The target was a bacterial DksA C4-type domain-containing protein.

Target sequence: MDKALEQKLIERWPNWFNTEGDVRDTAMPRGFEHGDGWFDILWRLCVDLEPLVAEFEQAAGCQFEILQVKEKFGELRIHVNHANDAIRERIGVAKEEAYRTCEVCGQPGQRREGGWIKTLCDEHAGAHGEHQGSPEFEQQ

Starting nanobody, numbered sequentially along the chain: DVQLQESGGGLVQAGGSLRLSCAASGSISDFFNVGWWRQAPGKEREFVARIYFLEIIKLADSVKGRFTISIDSAENTLALQMNRLKPEDTAVYYCFATSSERYWGQGTQVTVSS

This is the structural model for those sequences.
């Protein structure tokens, strides 16, 4: 993701995004491994997680961390160290939203299959479809 | 509740320019993401331009070098300067602002004749 956008997330929630940790313990030194189109989803997720994480950390006596944020097979994948059901549910809502959102620009999108599976709008699906020597457009 | 009102649409010849404005009932600085989408007849709505945190600008590839997005803090308005307009830019243009929810204006028609 754009480094300026990543920095906004990291600076706002510095205790969740350890970018200086050992890569054996966290992937966050690699940044957010997806396109800019999912930034709004992540920002709203983190805002909503604030009260949930605060309650969870106090009750469980742990420190919450987000260990990895990436795209894989057109899906937003978020790995955390510790979570209760409320945190997992809210993360699930963000993942469902991302499944309907173009990873590149954030407009409505869908999973596009081919040699490289992505979640894209029609505009960006045209560029992606060139991998197979023909457009890889799903049925519209 | 936030209200957004677009203005500045109209009919223009190809190669011409238009400036769209969006007025907000609340402060634009209260939103982390503000910008413009458009929808042409028979097409899905598409992203045009946005500003994150009043500073980080993103433009769709189709409008880079032709369109400029800006905020007038004194007027509390979002603007879209559209230059070298093409018939393909014909659409209803919607401003949006995002905080806990995304808010949309009613849209303004832009028609580019050849």
């Amino acid at each position: 993701m754009d480094k300026a956008l990543e920095q906004k997330l990291i600076e706002r929630w510095p205790n969740w995004f350890n970018t200086e940790g050992d890569v054996r313990d966290t992937a966050m030194p690699r940044g957010f491994e997806h396109g800019d189109g999912w930034f709004d989803i992540l920002w709203r997720l983190c805002v909503d997680l604030e009260p949930l994480v605060a309650e969870f950390e106090q009750a469980a006596g742990c420190q919450f961390e987000i260990l990895q944020v990436k795209e894989k097979f057109g899906e937003l994948r978020i790995h955390v160290n510790h979570a209760n059901d409320a945190i997992r549910e809210r993360i699930g809502v963000a993942k469902e939203e991302a499944y309907r959102t173009c990873e590149v620009c954030g407009q409505p999108g869908q999973r596009r299959e081919g040699g490289w599976i992505k979640t894209l709008c029609d505009e960006h699906a045209g560029a992606h479809g060139e991998h197979q020597g023909s457009p890889e457009f799903e049925q519209q | 509740d936030v209200q957004l009102q677009e203005s500045g649409g109209g009919l223009v010849q190809a190669g011409g320019s238009l400036r769209l404005s969006c007025a907000a009932s609340g402060s634009i600085s209260d939103f982390f993401n503000v910008g413009w989408w458009r929808q042409a007849p028979g097409k899905e709505r598409e992203f045009v331009a946005r500003i994150y945190f009043l500073e980080i600008i993103k433009l769709a590839d189709s409008v880079k070098g032709r369109f400029t997005i800006s905020i007038d803090s004194a007027e509390n308005t979002l603007a879209l300067q559209m230059n070298r307009l093409k018939p393909e830019d014909t659409a209803v243009y919607y401003c949006f602002a995002t905080s806990s929810e995304r808010y949309w204006g009613q849209g303004t028609q832009v028609t580019v004749s050849s």

All structures and outcomes here were computed, with each design judged by a prediction model's score for its interface rather than by an experiment.

## Design 1: N33A/V34T/K58M

The nanobody mutations N33A/V34T/K58M left the score about level, so the starting sequence remained the current lead. In CDR1, A33 gave up the hydrogen bond from N33 to target D40, while position 34 had no steady contact before or after. In CDR2, M58 traded lysine's salt bridges with target D2 and D36 for packing against those two residues and target L5. Gains and losses may have cancelled.

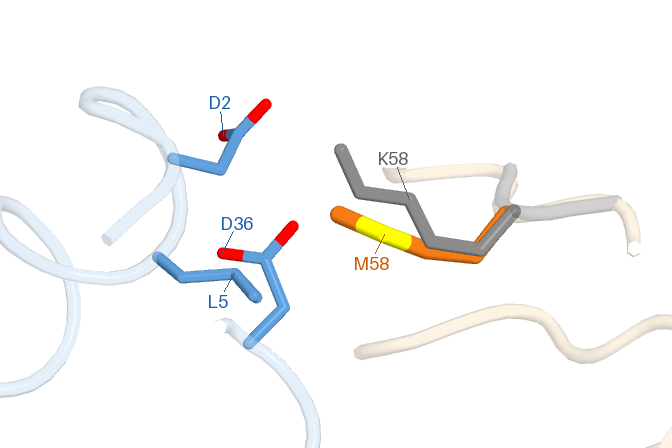
K58M beside target D2, L5 and D36, with the old side chain in gray, the new one in orange and target residues in blue. These views use one predicted model apiece and draw its polar contacts as dashes; the text counts only contacts that most of the models share.

## Design 2: F32D/T98V

F32D/T98V was predicted to bind worse than the current lead. F32 in CDR1 had nestled against target F39, D40, W43 and R44, whereas aspartate reached only W43, with which it also formed a hydrogen bond. V98 in CDR3 gained packing against target D40, but the binder's Y52 lost its hydrogen bond there. A small, charged side chain probably made a poor substitute for the broad phenyl ring, though the two mutations were not separated.

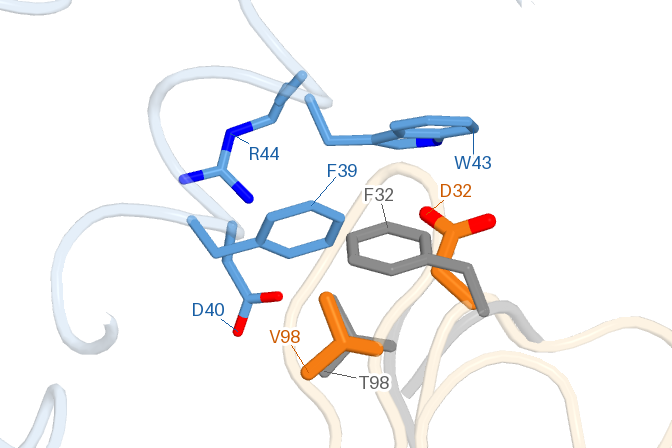
F32D/T98V with target F39, D40, W43 and R44.

## Design 3: F32L/Y52R

By the score, F32L/Y52R was far inferior to the current lead. The model could not place this nanobody reliably, leaving no new contacts to read. Two aromatic rings had gone at once: F32, and Y52 in CDR2, which had rested against target L5 and F39 and hydrogen-bonded to target D40. Either replacement could have disturbed the fit around target F39.

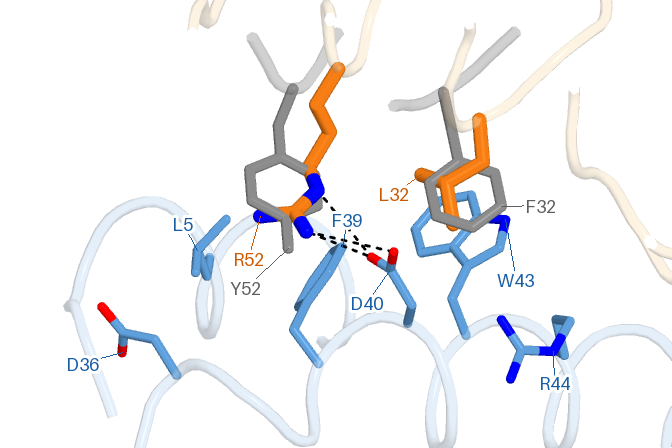
F32L/Y52R among target L5, D36, F39, D40, W43 and R44.

## Design 4: K58M

On its own, K58M was predicted to bind better, and it became the current lead. The salt bridges to target D2 and D36 disappeared, while methionine kept the packing against D2 and added target L5. The binder's Y52 also gained packing against target D40.

Despite the nearby acids, this spot seemed to prefer a flexible, nonpolar chain that could reach the leucine. Exposed salt bridges often contribute little because water competes for both charges. The result also suggested that N33A, V34T or both had offset this benefit in design 1.

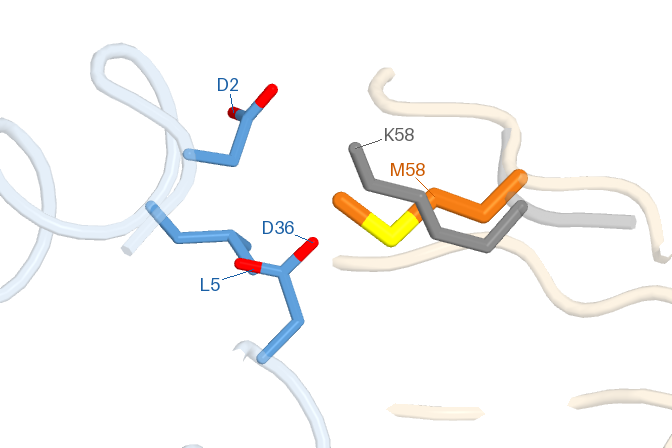
K58M next to target D2, L5 and D36.

## Design 5: V34T/S99E/S100Y

Adding V34T/S99E/S100Y made a design that was inferior to the current lead by the score. In CDR3, S99 and S100 had only grazed target R44. Y100 lay against target R44 and D48 and hydrogen-bonded to D48, while T34 and E99 made no lasting contact. Elsewhere, the binder's F47 gained packing against target Q107, but F32 lost its contact with target R44. The bulky tyrosine may have won its contacts at the expense of F32.

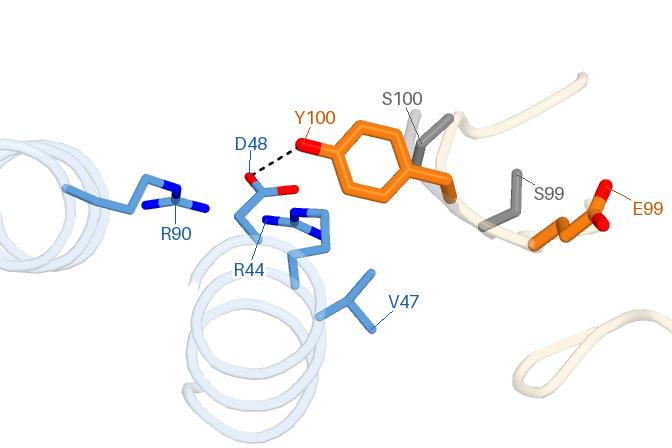
S99E/S100Y with target R44, V47, D48 and R90.

## Design 6: F32Y/F53W

Predicted binding was far worse with F32Y/F53W than with the current lead, and no trustworthy arrangement of the complex emerged. F53 in CDR2 had sat against target K8, F39 and W43, sharing the last two with F32. Both mutations kept an aromatic ring but added bulk and a polar group, which a snug hydrophobic cluster might not accommodate.

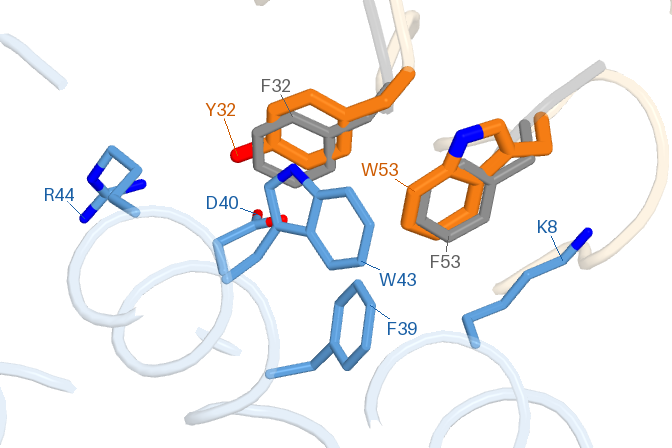
F32Y/F53W near target K8, F39, D40, W43 and R44.

## Design 7: F53W

F53W alone was also far inferior by the score, again with no dependable placement on the target. This mutation was therefore enough to cause a large drop, and the effect of F32Y remained unknown. A likely explanation is that the space between target K8, F39 and W43 fitted a phenyl ring but not tryptophan's larger indole.

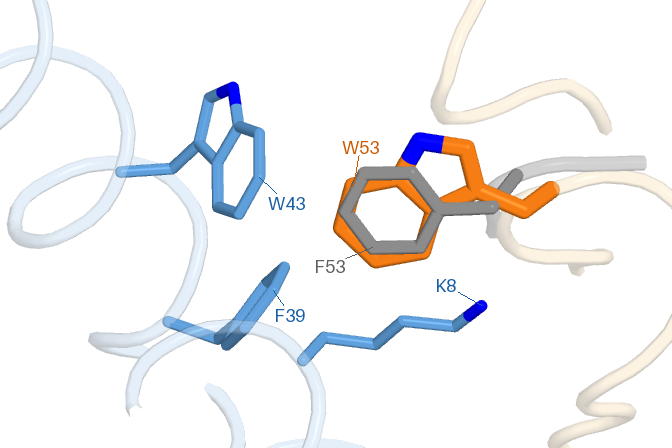
F53W beside target K8, F39 and W43.

## Design 8: S100R

S100R was predicted to bind about as well as the current lead and was not kept. Where serine had brushed target R44, the longer arginine reached target D48 and formed a salt bridge. That charge pair apparently offered little by itself, perhaps because stripping water from a flexible side chain and holding it still cost about as much as the bridge returned.

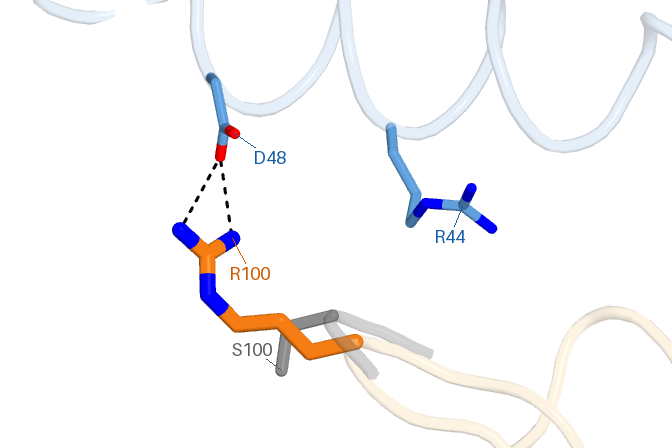
S100R with target R44 and D48.

## Design 9: Y52A/T98D

With Y52A/T98D, the nanobody was predicted to bind far worse than the current lead, and its position on the target became uncertain. Alanine removed the ring that had touched target L5, F39 and D40, along with the hydrogen bond to D40. T98 had made only glancing contact with target D40 and R44, but aspartate there could have repelled D40. Lost packing, charge repulsion or both may have been responsible.

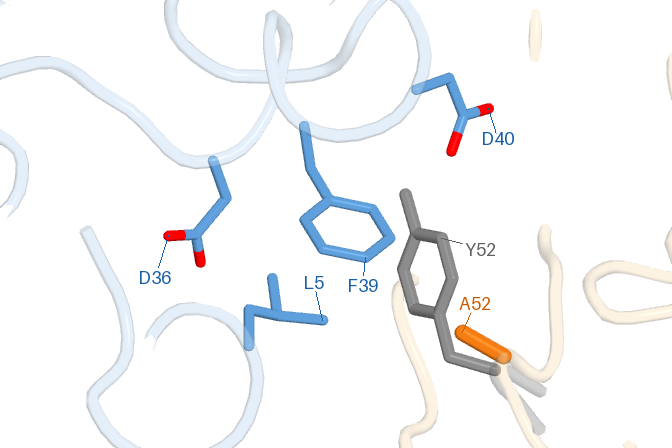
Y52A among target L5, D36, F39 and D40.

## Design 10: R102K

R102K made no real difference to the score, and the current lead stood. R102 in CDR3 had formed a salt bridge with target D40. Lysine paired with target E97 instead and came close to the positive charge of target R44. The even result suggested that this position did not depend on D40 as its particular partner.

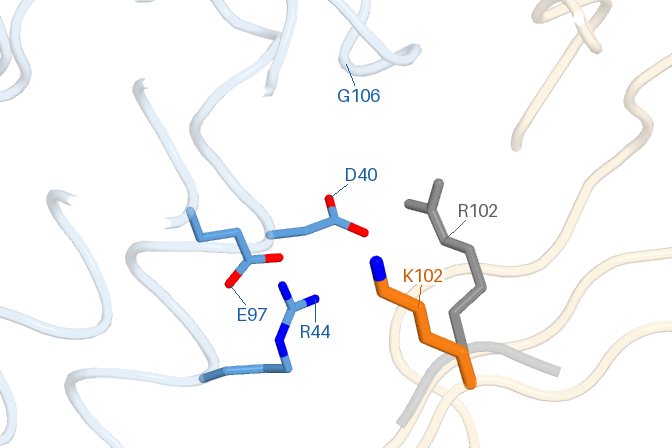
R102K near target D40, R44, E97 and G106.

## Design 11: F32L/F53Y/R102H

The triple mutation F32L/F53Y/R102H proved far inferior to the current lead by the score. It altered both phenylalanines that had met target F39 and W43, and replaced the arginine paired with target D40 by a shorter, mostly neutral histidine. With no reliable complex, the cause could not be assigned, although the drop matched earlier designs that had changed the aromatic cluster.

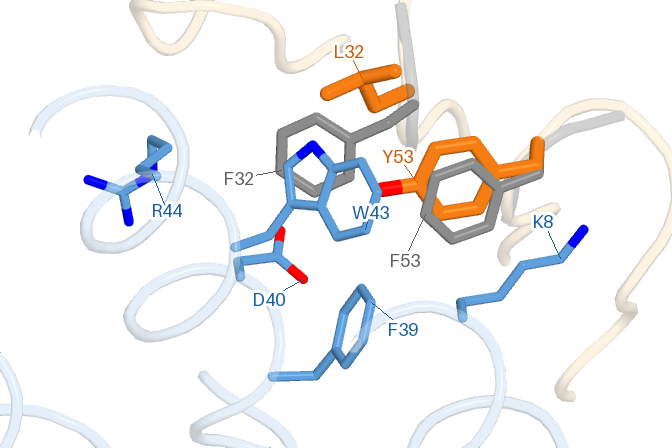
F32L/F53Y overlaid on the earlier design's pose, with target K8, F39, D40, W43 and R44.

## Design 12: T98S/S100L

T98S/S100L was superior by the score and joined K58M in the current lead. Leucine at position 100 packed against target V47, a nonpolar helix residue that serine had not engaged. S98 kept only a faint touch on target R44. Meanwhile, the binder's R102 moved its salt bridge from target D40 to E97, ending up near target R44. Covering V47 was a plausible source of the gain, but neither mutation was tested alone.

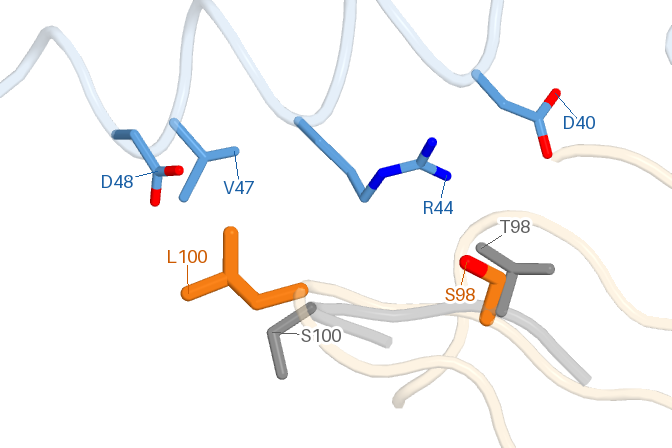
T98S/S100L beside target D40, R44, V47 and D48.

## Design 13: N33W/R50Y/Y52W

N33W/R50Y/Y52W was predicted to bind far worse than the current lead, and the model found no convincing way to seat it. All three original residues had made hydrogen bonds: N33 and Y52 to target D40, and R50 in CDR2 to the backbone of target C105. The large new rings may have crowded the interface while disrupting those bonds.

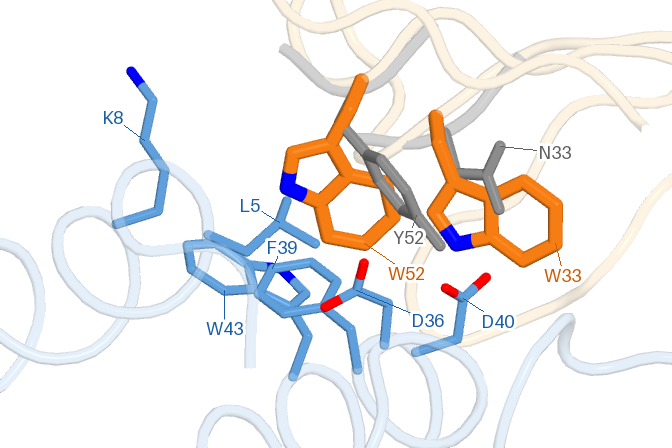
N33W/Y52W overlaid on the earlier design's pose, with target L5, K8, D36, F39, D40 and W43.

## Design 14: N33V/S99E/L100R

Predicted binding was better with N33V/S99E/L100R, and all three mutations passed into the current lead. R100 preserved the packing against target V47 and added a salt bridge to target D48. V33 gave up the hydrogen bond to target D40, and E99 only skimmed target R44. The binder's R102 gained packing against R44, while its D61 came near the like charge of target E123.

Arginine can offer both a hydrocarbon stem and a charged tip. Here it appeared to use both, whereas in design 8 it had made only the salt bridge. That may explain the different outcomes, though the accompanying mutations could also have contributed.

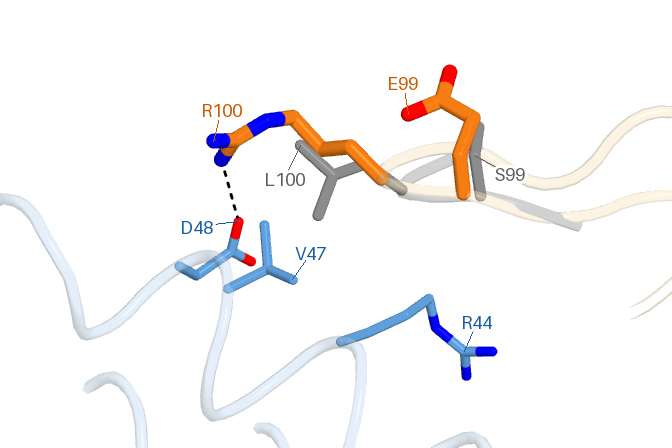
S99E/L100R with target R44, V47 and D48.

## Design 15: R100Y

The single mutation R100Y was far inferior to the current lead by the score. Tyrosine packed against target D48 and hydrogen-bonded to it, but the salt bridge and the contact with target V47 were gone. The binder's F32 and R102 both lost their packing against target R44. New framework contacts, W37 with target P108 and F47 with target Q107, did not compensate. As in design 5, tyrosine here seemed to unsettle the fit around target R44.

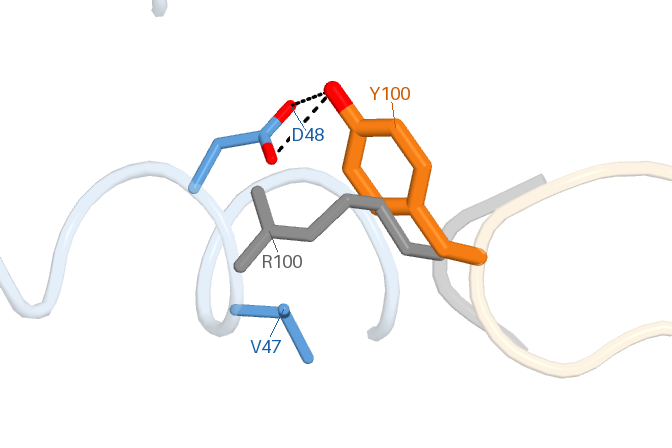
R100Y next to target V47 and D48.

## Design 16: R50G/Y52F

R50G/Y52F was predicted to bind far worse than the current lead and could not be positioned with any certainty. Glycine removed the side chain that had reached the backbone of target C105, and phenylalanine lacked tyrosine's hydroxyl for bonding to target D40. One or both hydrogen bonds may have helped orient the nanobody, and glycine could also have loosened CDR2.

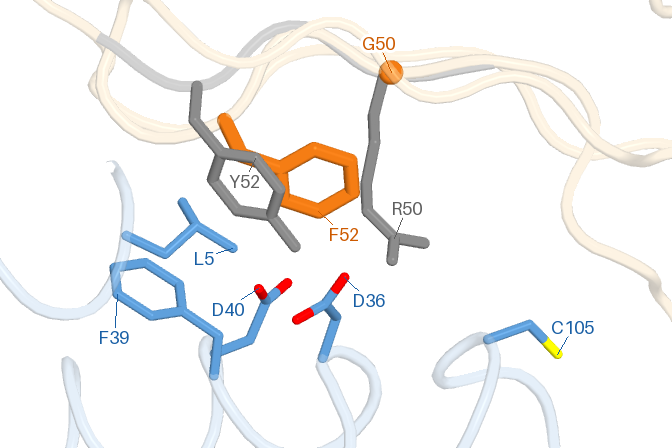
R50G/Y52F among target L5, D36, F39, D40 and C105.

## The final design

Design 14 was the best overall and was predicted to bind far better than the starting nanobody, with a confidently modelled interface. It carried N33V/K58M/T98S/S99E/S100R.

Final sequence: DVQLQESGGGLVQAGGSLRLSCAASGSISDFFVVGWWRQAPGKEREFVARIYFLEIIMLADSVKGRFTISIDSAENTLALQMNRLKPEDTAVYYCFASERERYWGQGTQVTVSS

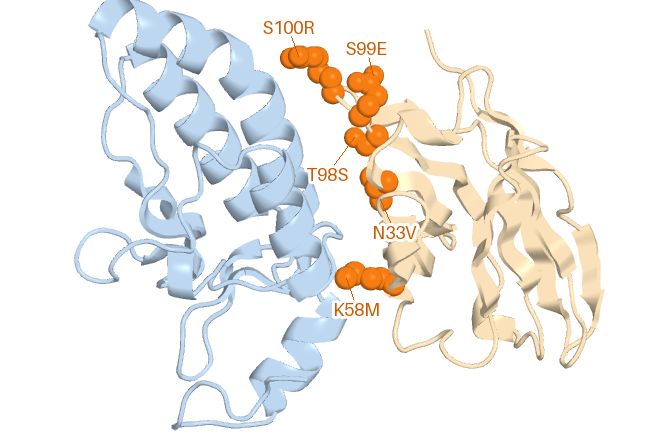
The whole final complex, with the target in pale blue, the binder in pale orange and the side chains changed by N33V/K58M/T98S/S99E/S100R as orange spheres.

## What this target wants from a binder

The predictions favor an aromatic core of binder F32, Y52 and F53, fitted around the target helix bearing F39, D40 and W43. They also favor keeping the hydrogen bonds from Y52 to target D40 and from R50 to the backbone of target C105. Every design that changed one of these four binder residues lost ground, although only F53 was changed in isolation.

Beside that core, the predictions favor side chains that reach nonpolar target residues. Methionine at binder position 58 met target L5 and outscored a lysine with two salt bridges. At position 100, both improved designs covered target V47, and the best used an arginine that also paired with target D48. Position 102 accepted arginine or lysine, and the hydrogen bond from position 33 was not essential.

The changes to avoid, by these predictions, are tryptophan at binder position 53, tyrosine at 100, and combinations that shrink, enlarge or charge the aromatic core. An added salt bridge or hydrogen bond is not enough to expect better binding, especially if it costs existing packing.